Design review of a minibinder against a PilT domain protein

The site on this target, a PilT protein domain protein from Pseudomonadota, mixes acidic side chains, nonpolar surface and exposed backbone. Covering it means displacing water from all three, and each makes different chemical demands on a partner. The structures and binding outcomes described here all come from computation, and none has been measured.

Target sequence: MLIICDTHILLFWADCRERLTITAQQAVEHGLTDGKLACAAISFWEIALLFRKNRLVLPAQHTSASYMDDIVMSLELQILSITPAIAALAESGIIPHDDPGDRLIAATAIAHQAPLITADKKLHSIPGLRCIW

Starting binder, 92 residues: SEYERLAREIIELFSRFVRFLREKGLADEELEEEMNKASERYALSFVEREAKRGGVTEKSLKRFFVALAQLYGLDVEEVESLFDEFMEEVKR

A model of the two together, with the target as the first chain:
């Protein structure tokens, strides 16, 4: 069974592991050991946007893409695409969240029947979505 | 070091795997070059991580090869199947 990391989990693991709860750290470690870690593809667009908006500082010797390549390789992430079914689910009204990126991430987790590691309390209340924090 | 030696063996095995992918039509010469550079970048850290988890296994090696291929747009399920086929040939 896949375990899906939201965008902030990827960033915390890369640069700020102390921001993860023990439960979240254990879920990442367990998923890494079993090769079951995944993320929604939209998370990489969100990270690139954070670099563009100067919300993250790009390390020396990195492009935005190479930074994200390092995240993929360190976690051996499966990158889950946005299918028409996932896009439709994200906008069906069953995921009442203001941010479209978070709706796509939640819809991806629902469609894959996979738990989502996320600190976002709004996602914890969505029927059909199991959240780990 | 022992980790550096193993990393070089993994890089060499990966280059043979990419050649196998080229024979199947999934990569061209330019993609092969980029994928091999990527293996050189990541192999040592992979070995070091796996050493903390009991060492490199065929299963962990498969995940590493599939993750590298995914960076270059190859389909995960297809690469997983081709890895298994490739390893059967290597073991003969």

At the start, binder helix 2 faces target Asp70 and Glu76, while helix 3 runs across target Met73 toward the strand at Gln78 and Ile79. Each design makes one or more swaps in the incumbent, the best binder so far. Swapped residues always belong to the binder.

1. Tyr42 to Arg, in helix 2, is computed to be unfavorable. The tyrosine hydrogen-bonds to target Asp70 and lies against it and Met73. Arginine still reaches Met73 and forms a salt bridge with Asp70, but binder Arg41 loses its own bridge to that residue. The swap probably just relocates an ion pair at the cost of an aromatic ring.

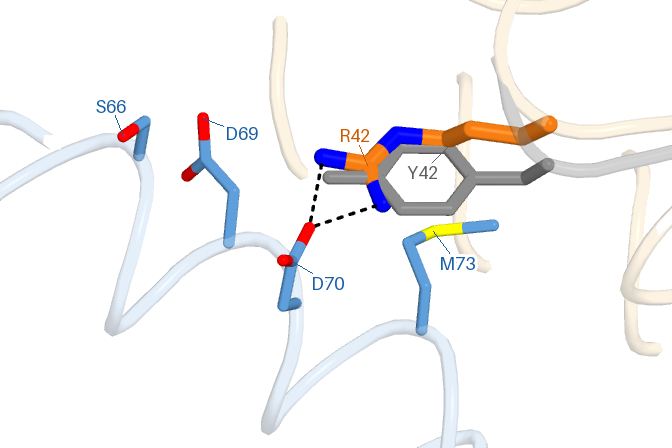
Tyr42 to Arg near target Asp69, Asp70 and Met73, with the old side chain gray, the new one orange and target residues blue. Dashes in these pictures mark polar contacts in a single prediction; a bond that most other predictions lack is treated as absent in the text.

2. Tyr42 to Val with Arg49 to Gln, both in helix 2, is predicted to diminish binding sharply. In the incumbent, Tyr42 engages target Asp70 and Met73, while Arg49 pairs with target Glu76 and bonds to the Ser74 backbone. The variant cannot be placed reliably, so its contacts are unknown. Losing the ring, the charge or both could be responsible.

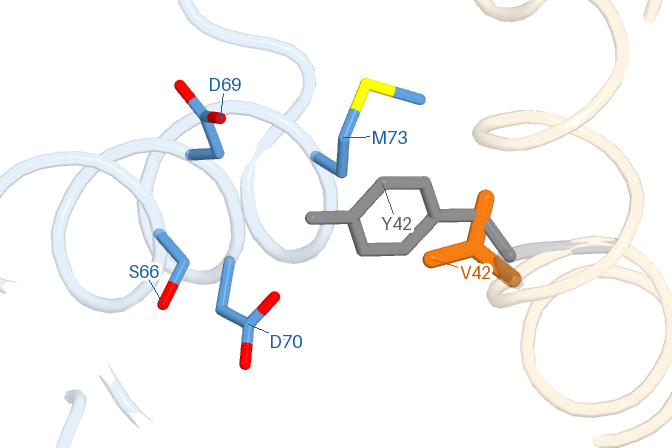
Tyr42 to Val, overlaid on the earlier design's pose, near target Asp69, Asp70 and Met73.

3. Lys37 to Ala, in helix 2, is predicted to be neutral. Neither side chain makes lasting contact with the target, which probably explains why the charge is dispensable. The starting design remains the incumbent.

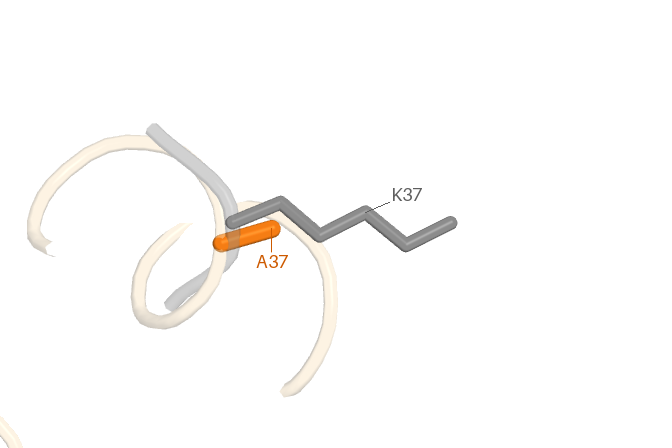
Lys37 to Ala, with no target residue close enough to draw.

4. For Leu68 to Lys, in helix 3, the predicted effect is strongly negative. Leucine rests against target Met73, whereas the lysine variant has no dependable bound arrangement. A likely reason is the cost of burying a charged amine beside a nonpolar thioether.

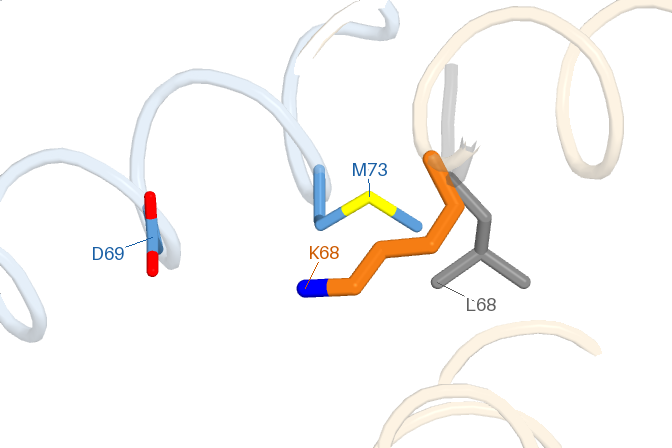
Leu68 to Lys near target Asp69 and Met73.

5. Val66 to Ala, in helix 3, comes out ahead in the prediction and is carried forward. Neither residue touches the target consistently. Elsewhere, binder Arg49 gains contact with target Ser74 and a hydrogen bond to the Met73 backbone, binder Lys59 bonds to the backbone of target Asp34, and binder Arg63 leaves target Gly35. The smaller side chain may let the helices settle differently, an indirect effect.

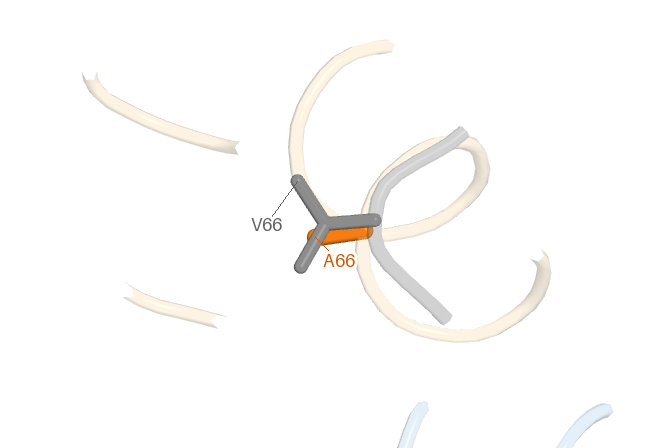
Val66 to Ala, with no target residue near enough to show.

6. Arg63 to His, in helix 3, leaves the prediction about level and is not kept. Arginine pairs with target Glu76 and bonds to the Leu32 backbone; histidine instead bonds to the backbone of target Asp34 and sits against Gly35. Binder Arg53 gains hydrogen bonds while Arg49 and Lys59 give some up, so the changes may cancel.

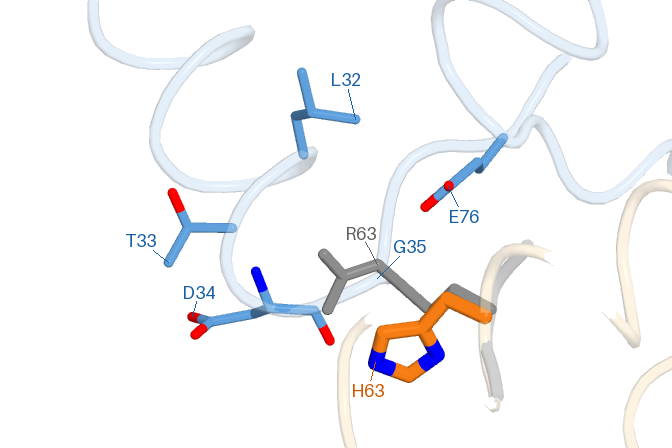
Arg63 to His near target Leu32, Asp34, Gly35 and Glu76.

7. Leu68 to Val, in helix 3, is predicted to be deleterious. Valine still meets target Met73, but binder Lys59 and Arg63 lose their backbone hydrogen bonds to target Asp34 and Leu32. Nonpolar character alone seems insufficient here, and leucine's longer reach or better fit in a helix may matter.

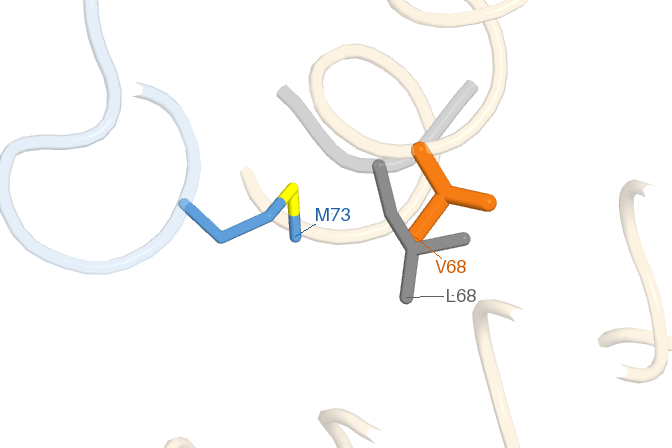
Leu68 to Val beside target Met73.

8. Tyr42 to Leu in helix 2, with Glu77 to Tyr in helix 4, comes out far behind in the prediction. Leucine keeps contact with target Met73 but gives up Asp70. The new tyrosine lies against target Gln78 and hydrogen-bonds to it, where glutamate only grazes it, yet binder Val76 loses its contact there. The missing bond to target Asp70 is a plausible cause, though the swaps cannot be separated.

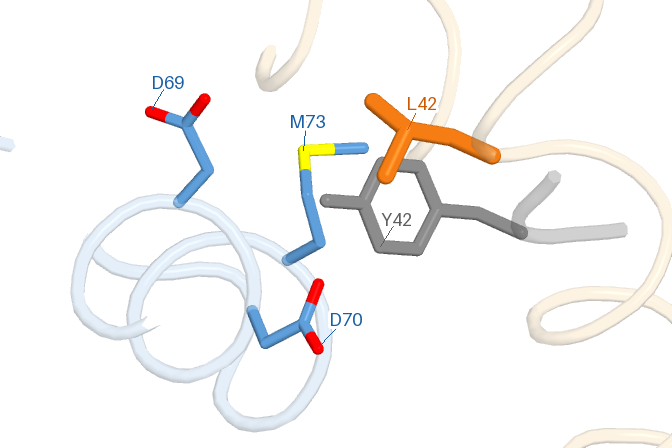
Tyr42 to Leu near target Asp69, Asp70 and Met73.

9. Val76 to Leu, in helix 4, is predicted to boost binding and joins Ala66 in the incumbent. Both side chains touch target Gln78, but the longer one may seat the binder better. Binder Arg53 gains a hydrogen bond to target Thr33, and binder Arg63 bonds to the backbone of target Gly35. Binder Arg49 shifts toward target Leu32, and binder Glu50 no longer sits near the like-charged target Glu76.

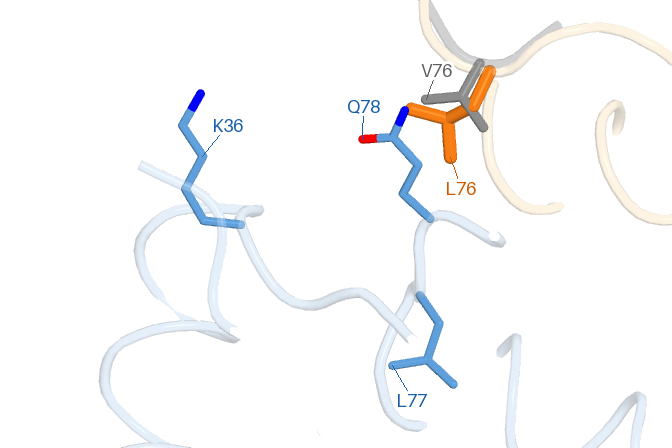
Val76 to Leu near target Lys36, Leu77 and Gln78.

10. Arg49 to His in helix 2, with Ser60 to Thr in helix 3, is computed to be highly unfavorable. Arginine's salt bridge to target Glu76 and bond to the Ser74 backbone disappear, leaving histidine just brushing target Leu32. Serine and threonine both only skim target Glu76. The contacts point to the loss of the long cation, although neither swap is tested alone.

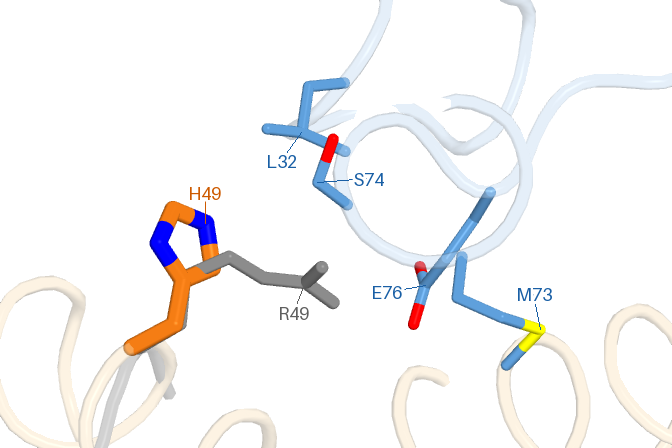
Arg49 to His near target Leu32, Met73, Ser74 and Glu76.

11. Val18 to Ala, in helix 1, makes no appreciable difference to the prediction and is dropped. Neither residue has a persistent target contact. Binder Glu77 stops resting against target Gln78, apparently at little cost.

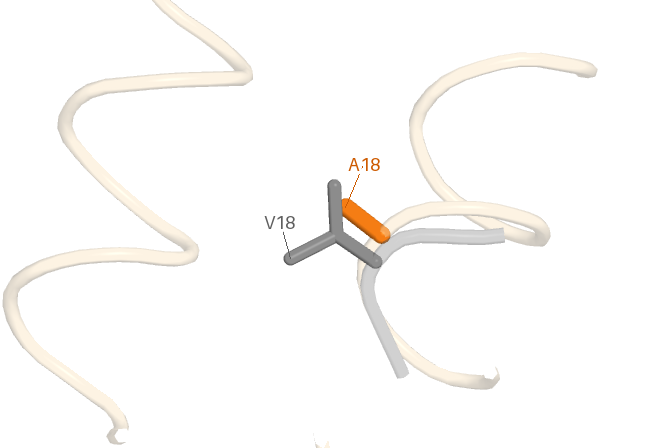
Val18 to Ala, with no target residue within drawing range.

12. For Leu76 to Ile, in helix 4, the predicted effect is neutral. Isoleucine preserves the contact with target Gln78, suggesting that either branching pattern serves at this size. Binder Glu77 loses its contacts with that glutamine without an evident penalty. Leucine stays.

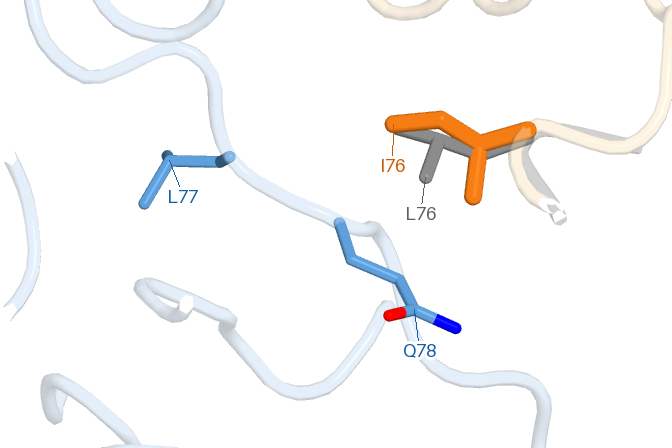
Leu76 to Ile beside target Leu77 and Gln78.

13. Gln70 to Glu, in helix 3, is predicted to be severely deleterious. Glutamine hydrogen-bonds to the backbones of target Leu77 and Ile79 and lies along Gln78 and Ile79. Glutamate retains only the Ile79 bond. An amide both donates and accepts hydrogen bonds, whereas a carboxylate only accepts, so the swap probably strands a backbone carbonyl while adding negative charge near an acidic surface.

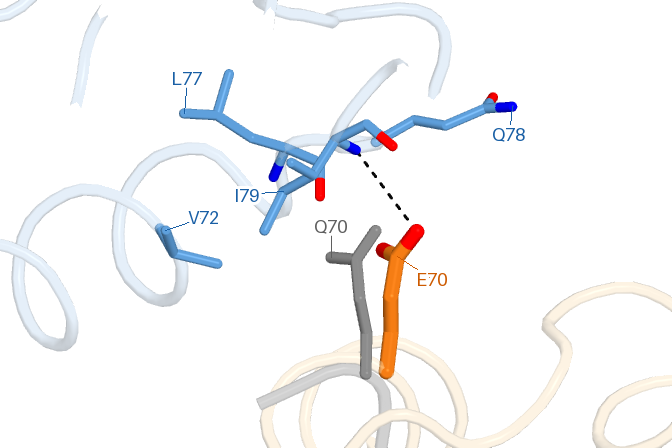
Gln70 to Glu near target Val72, Leu77, Gln78 and Ile79.

14. Leu76 to Ala, in helix 4, has a large negative predicted effect. Alanine no longer reaches target Gln78, and binder Arg49 and Arg53 lose hydrogen bonds elsewhere on the interface. With valine intermediate and isoleucine matching leucine, the series suggests that this position needs enough nonpolar bulk to support the wider binding arrangement.

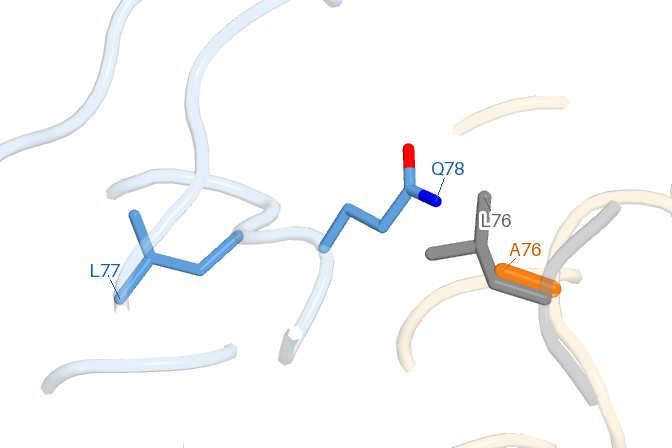
Leu76 to Ala beside target Leu77 and Gln78.

15. Glu50 to Arg in helix 2, with Ala67 to Val in helix 3, is predicted to be beneficial, and both enter the incumbent. Glutamate has no stable target partner, whereas arginine pairs with target Glu76 and bonds to the Leu32 and Thr33 backbones. Valine keeps alanine's contacts with target Met73 and Glu76 and adds Val72. Better charge matching and fuller packing are both plausible, and neither swap can take sole credit.

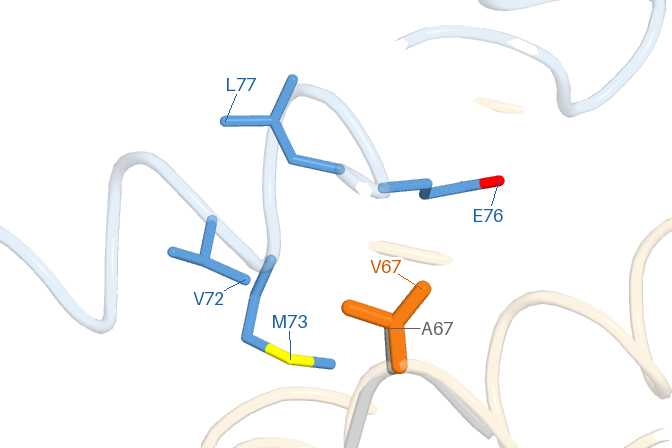
Ala67 to Val near target Val72, Met73, Glu76 and Leu77.

16. Arg63 to His, now in helix 3 of the updated incumbent, is again computed to be neutral. Histidine keeps the backbone hydrogen bonds to target Gly35 and Glu76 but not Leu37, and binder Val67 loses touch with target Val72. Arginine stays, though its charge appears less important here than its ability to bond to backbone.

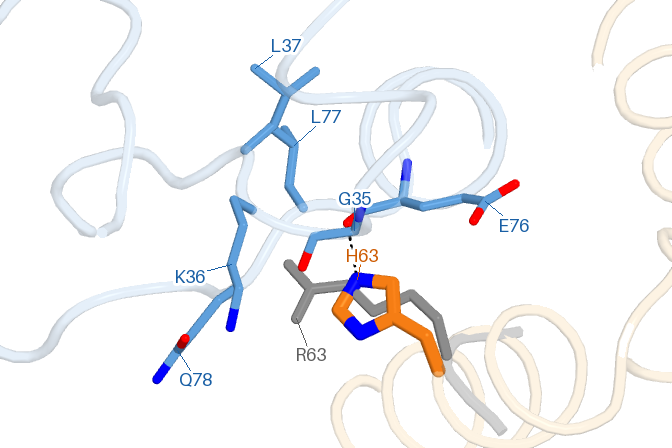
Arg63 to His near target Gly35, Leu37 and Glu76.

17. Leu68 to Ile with Leu71 to Tyr, both in helix 3, falls far behind in the prediction. Isoleucine still meets target Met73. Tyrosine retains leucine's contacts with target Asp69, Val72 and Met73 and adds hydrogen bonds to Asp69, while binder Val67 loses target Val72. These contacts do not explain so large a drop; crowding by the ring or altered branching at position 68 may contribute.

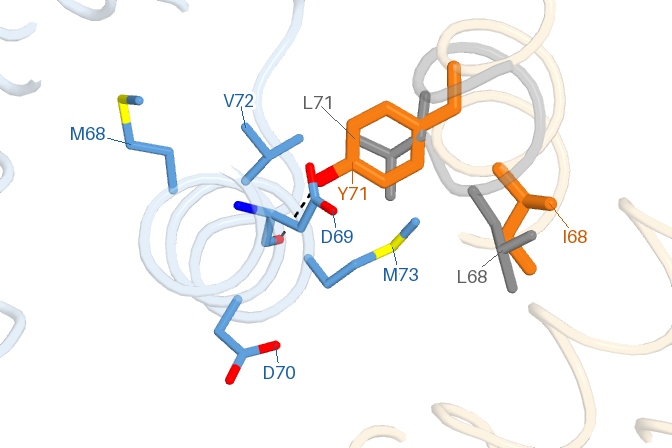
Leu71 to Tyr and Leu68 to Ile near target Asp69, Val72 and Met73.

18. Lys59 to Arg, in helix 3, comes out even in the prediction, so lysine is retained. Both cations lie against target Asp34, and arginine adds a hydrogen bond to its backbone. That bond may do little more than replace one made with water.

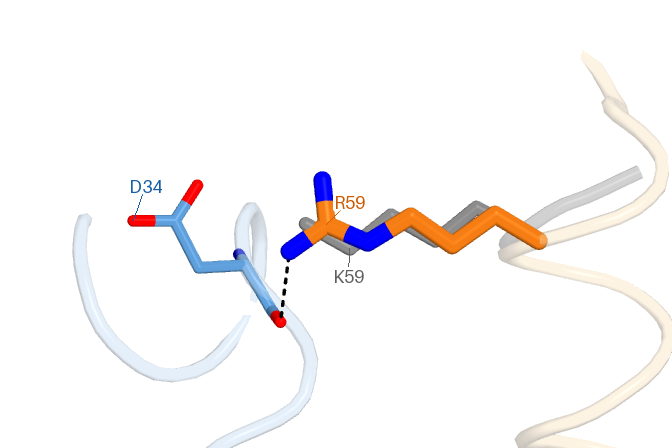
Lys59 to Arg beside target Asp34.

19. Arg50 to Asn in helix 2, with Val67 to Glu in helix 3, is predicted to diminish binding greatly. Asparagine holds none of arginine's contacts with target Leu32, Thr33 and Glu76. Glutamate loses target Val72 and places an acid against Met73 and Glu76, while binder Arg53 switches its salt bridge from target Glu29 to Glu76. Either the lost cation or the poorly placed carboxylate could account for the result.

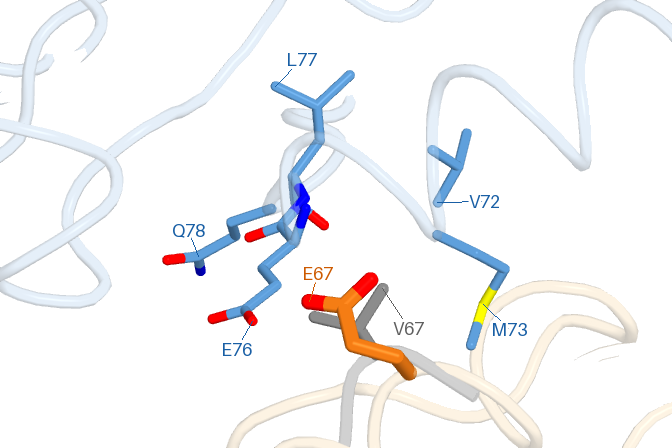
Val67 to Glu near target Val72, Met73 and Glu76.

The best overall is design 15, which carries Val66 to Ala, Val76 to Leu, Glu50 to Arg and Ala67 to Val. It comes out far ahead of the start in the prediction, and its interface is modelled with confidence.

Final binder: SEYERLAREIIELFSRFVRFLREKGLADEELEEEMNKASERYALSFVERRAKRGGVTEKSLKRFFAVLAQLYGLDLEEVESLFDEFMEEVKR

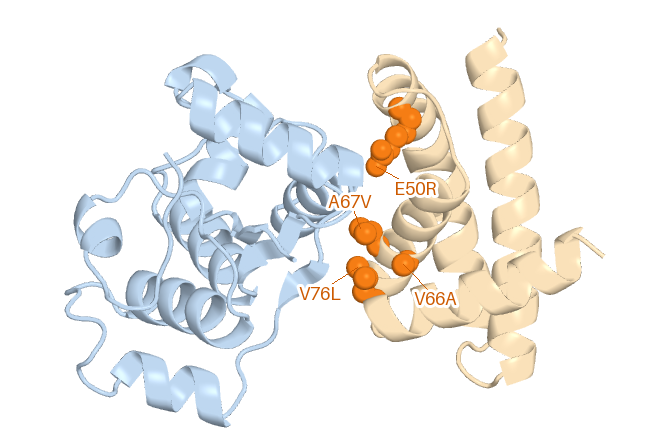
The whole final complex, with the target pale blue, the binder pale orange and side chains that differ from the start as orange spheres.

The predictions favor a nonpolar center around target Met73, built from binder Phe64, Val67, Leu68 and Leu71, with Val67 and Leu71 also reaching target Val72. Leucine is the best-supported choice at 68 and 71. Beside this patch, they favor tyrosine at binder position 42, which spans target Met73 and Asp70 while leaving binder Arg41 its salt bridge. Along the target strand, they favor a glutamine amide at binder position 70 to pair with the backbone, and leucine or isoleucine at binder position 76 to reach target Gln78.

Around target Glu76, the predictions favor arginines at binder positions 49 and 50, which combine salt bridges with backbone hydrogen bonds, although the evidence for each comes from paired swaps. Alanine is preferred to valine at binder position 66, while positions 18, 37, 59 and 63 tolerate the swaps tried. The changes to avoid in the binder are lysine or valine at 68, an acid at 70, a small side chain at 76 and loss of the tyrosine at 42. Paired swaps also cast doubt on an acid at 67 and a bulky ring at 71, even when that ring adds hydrogen bonds.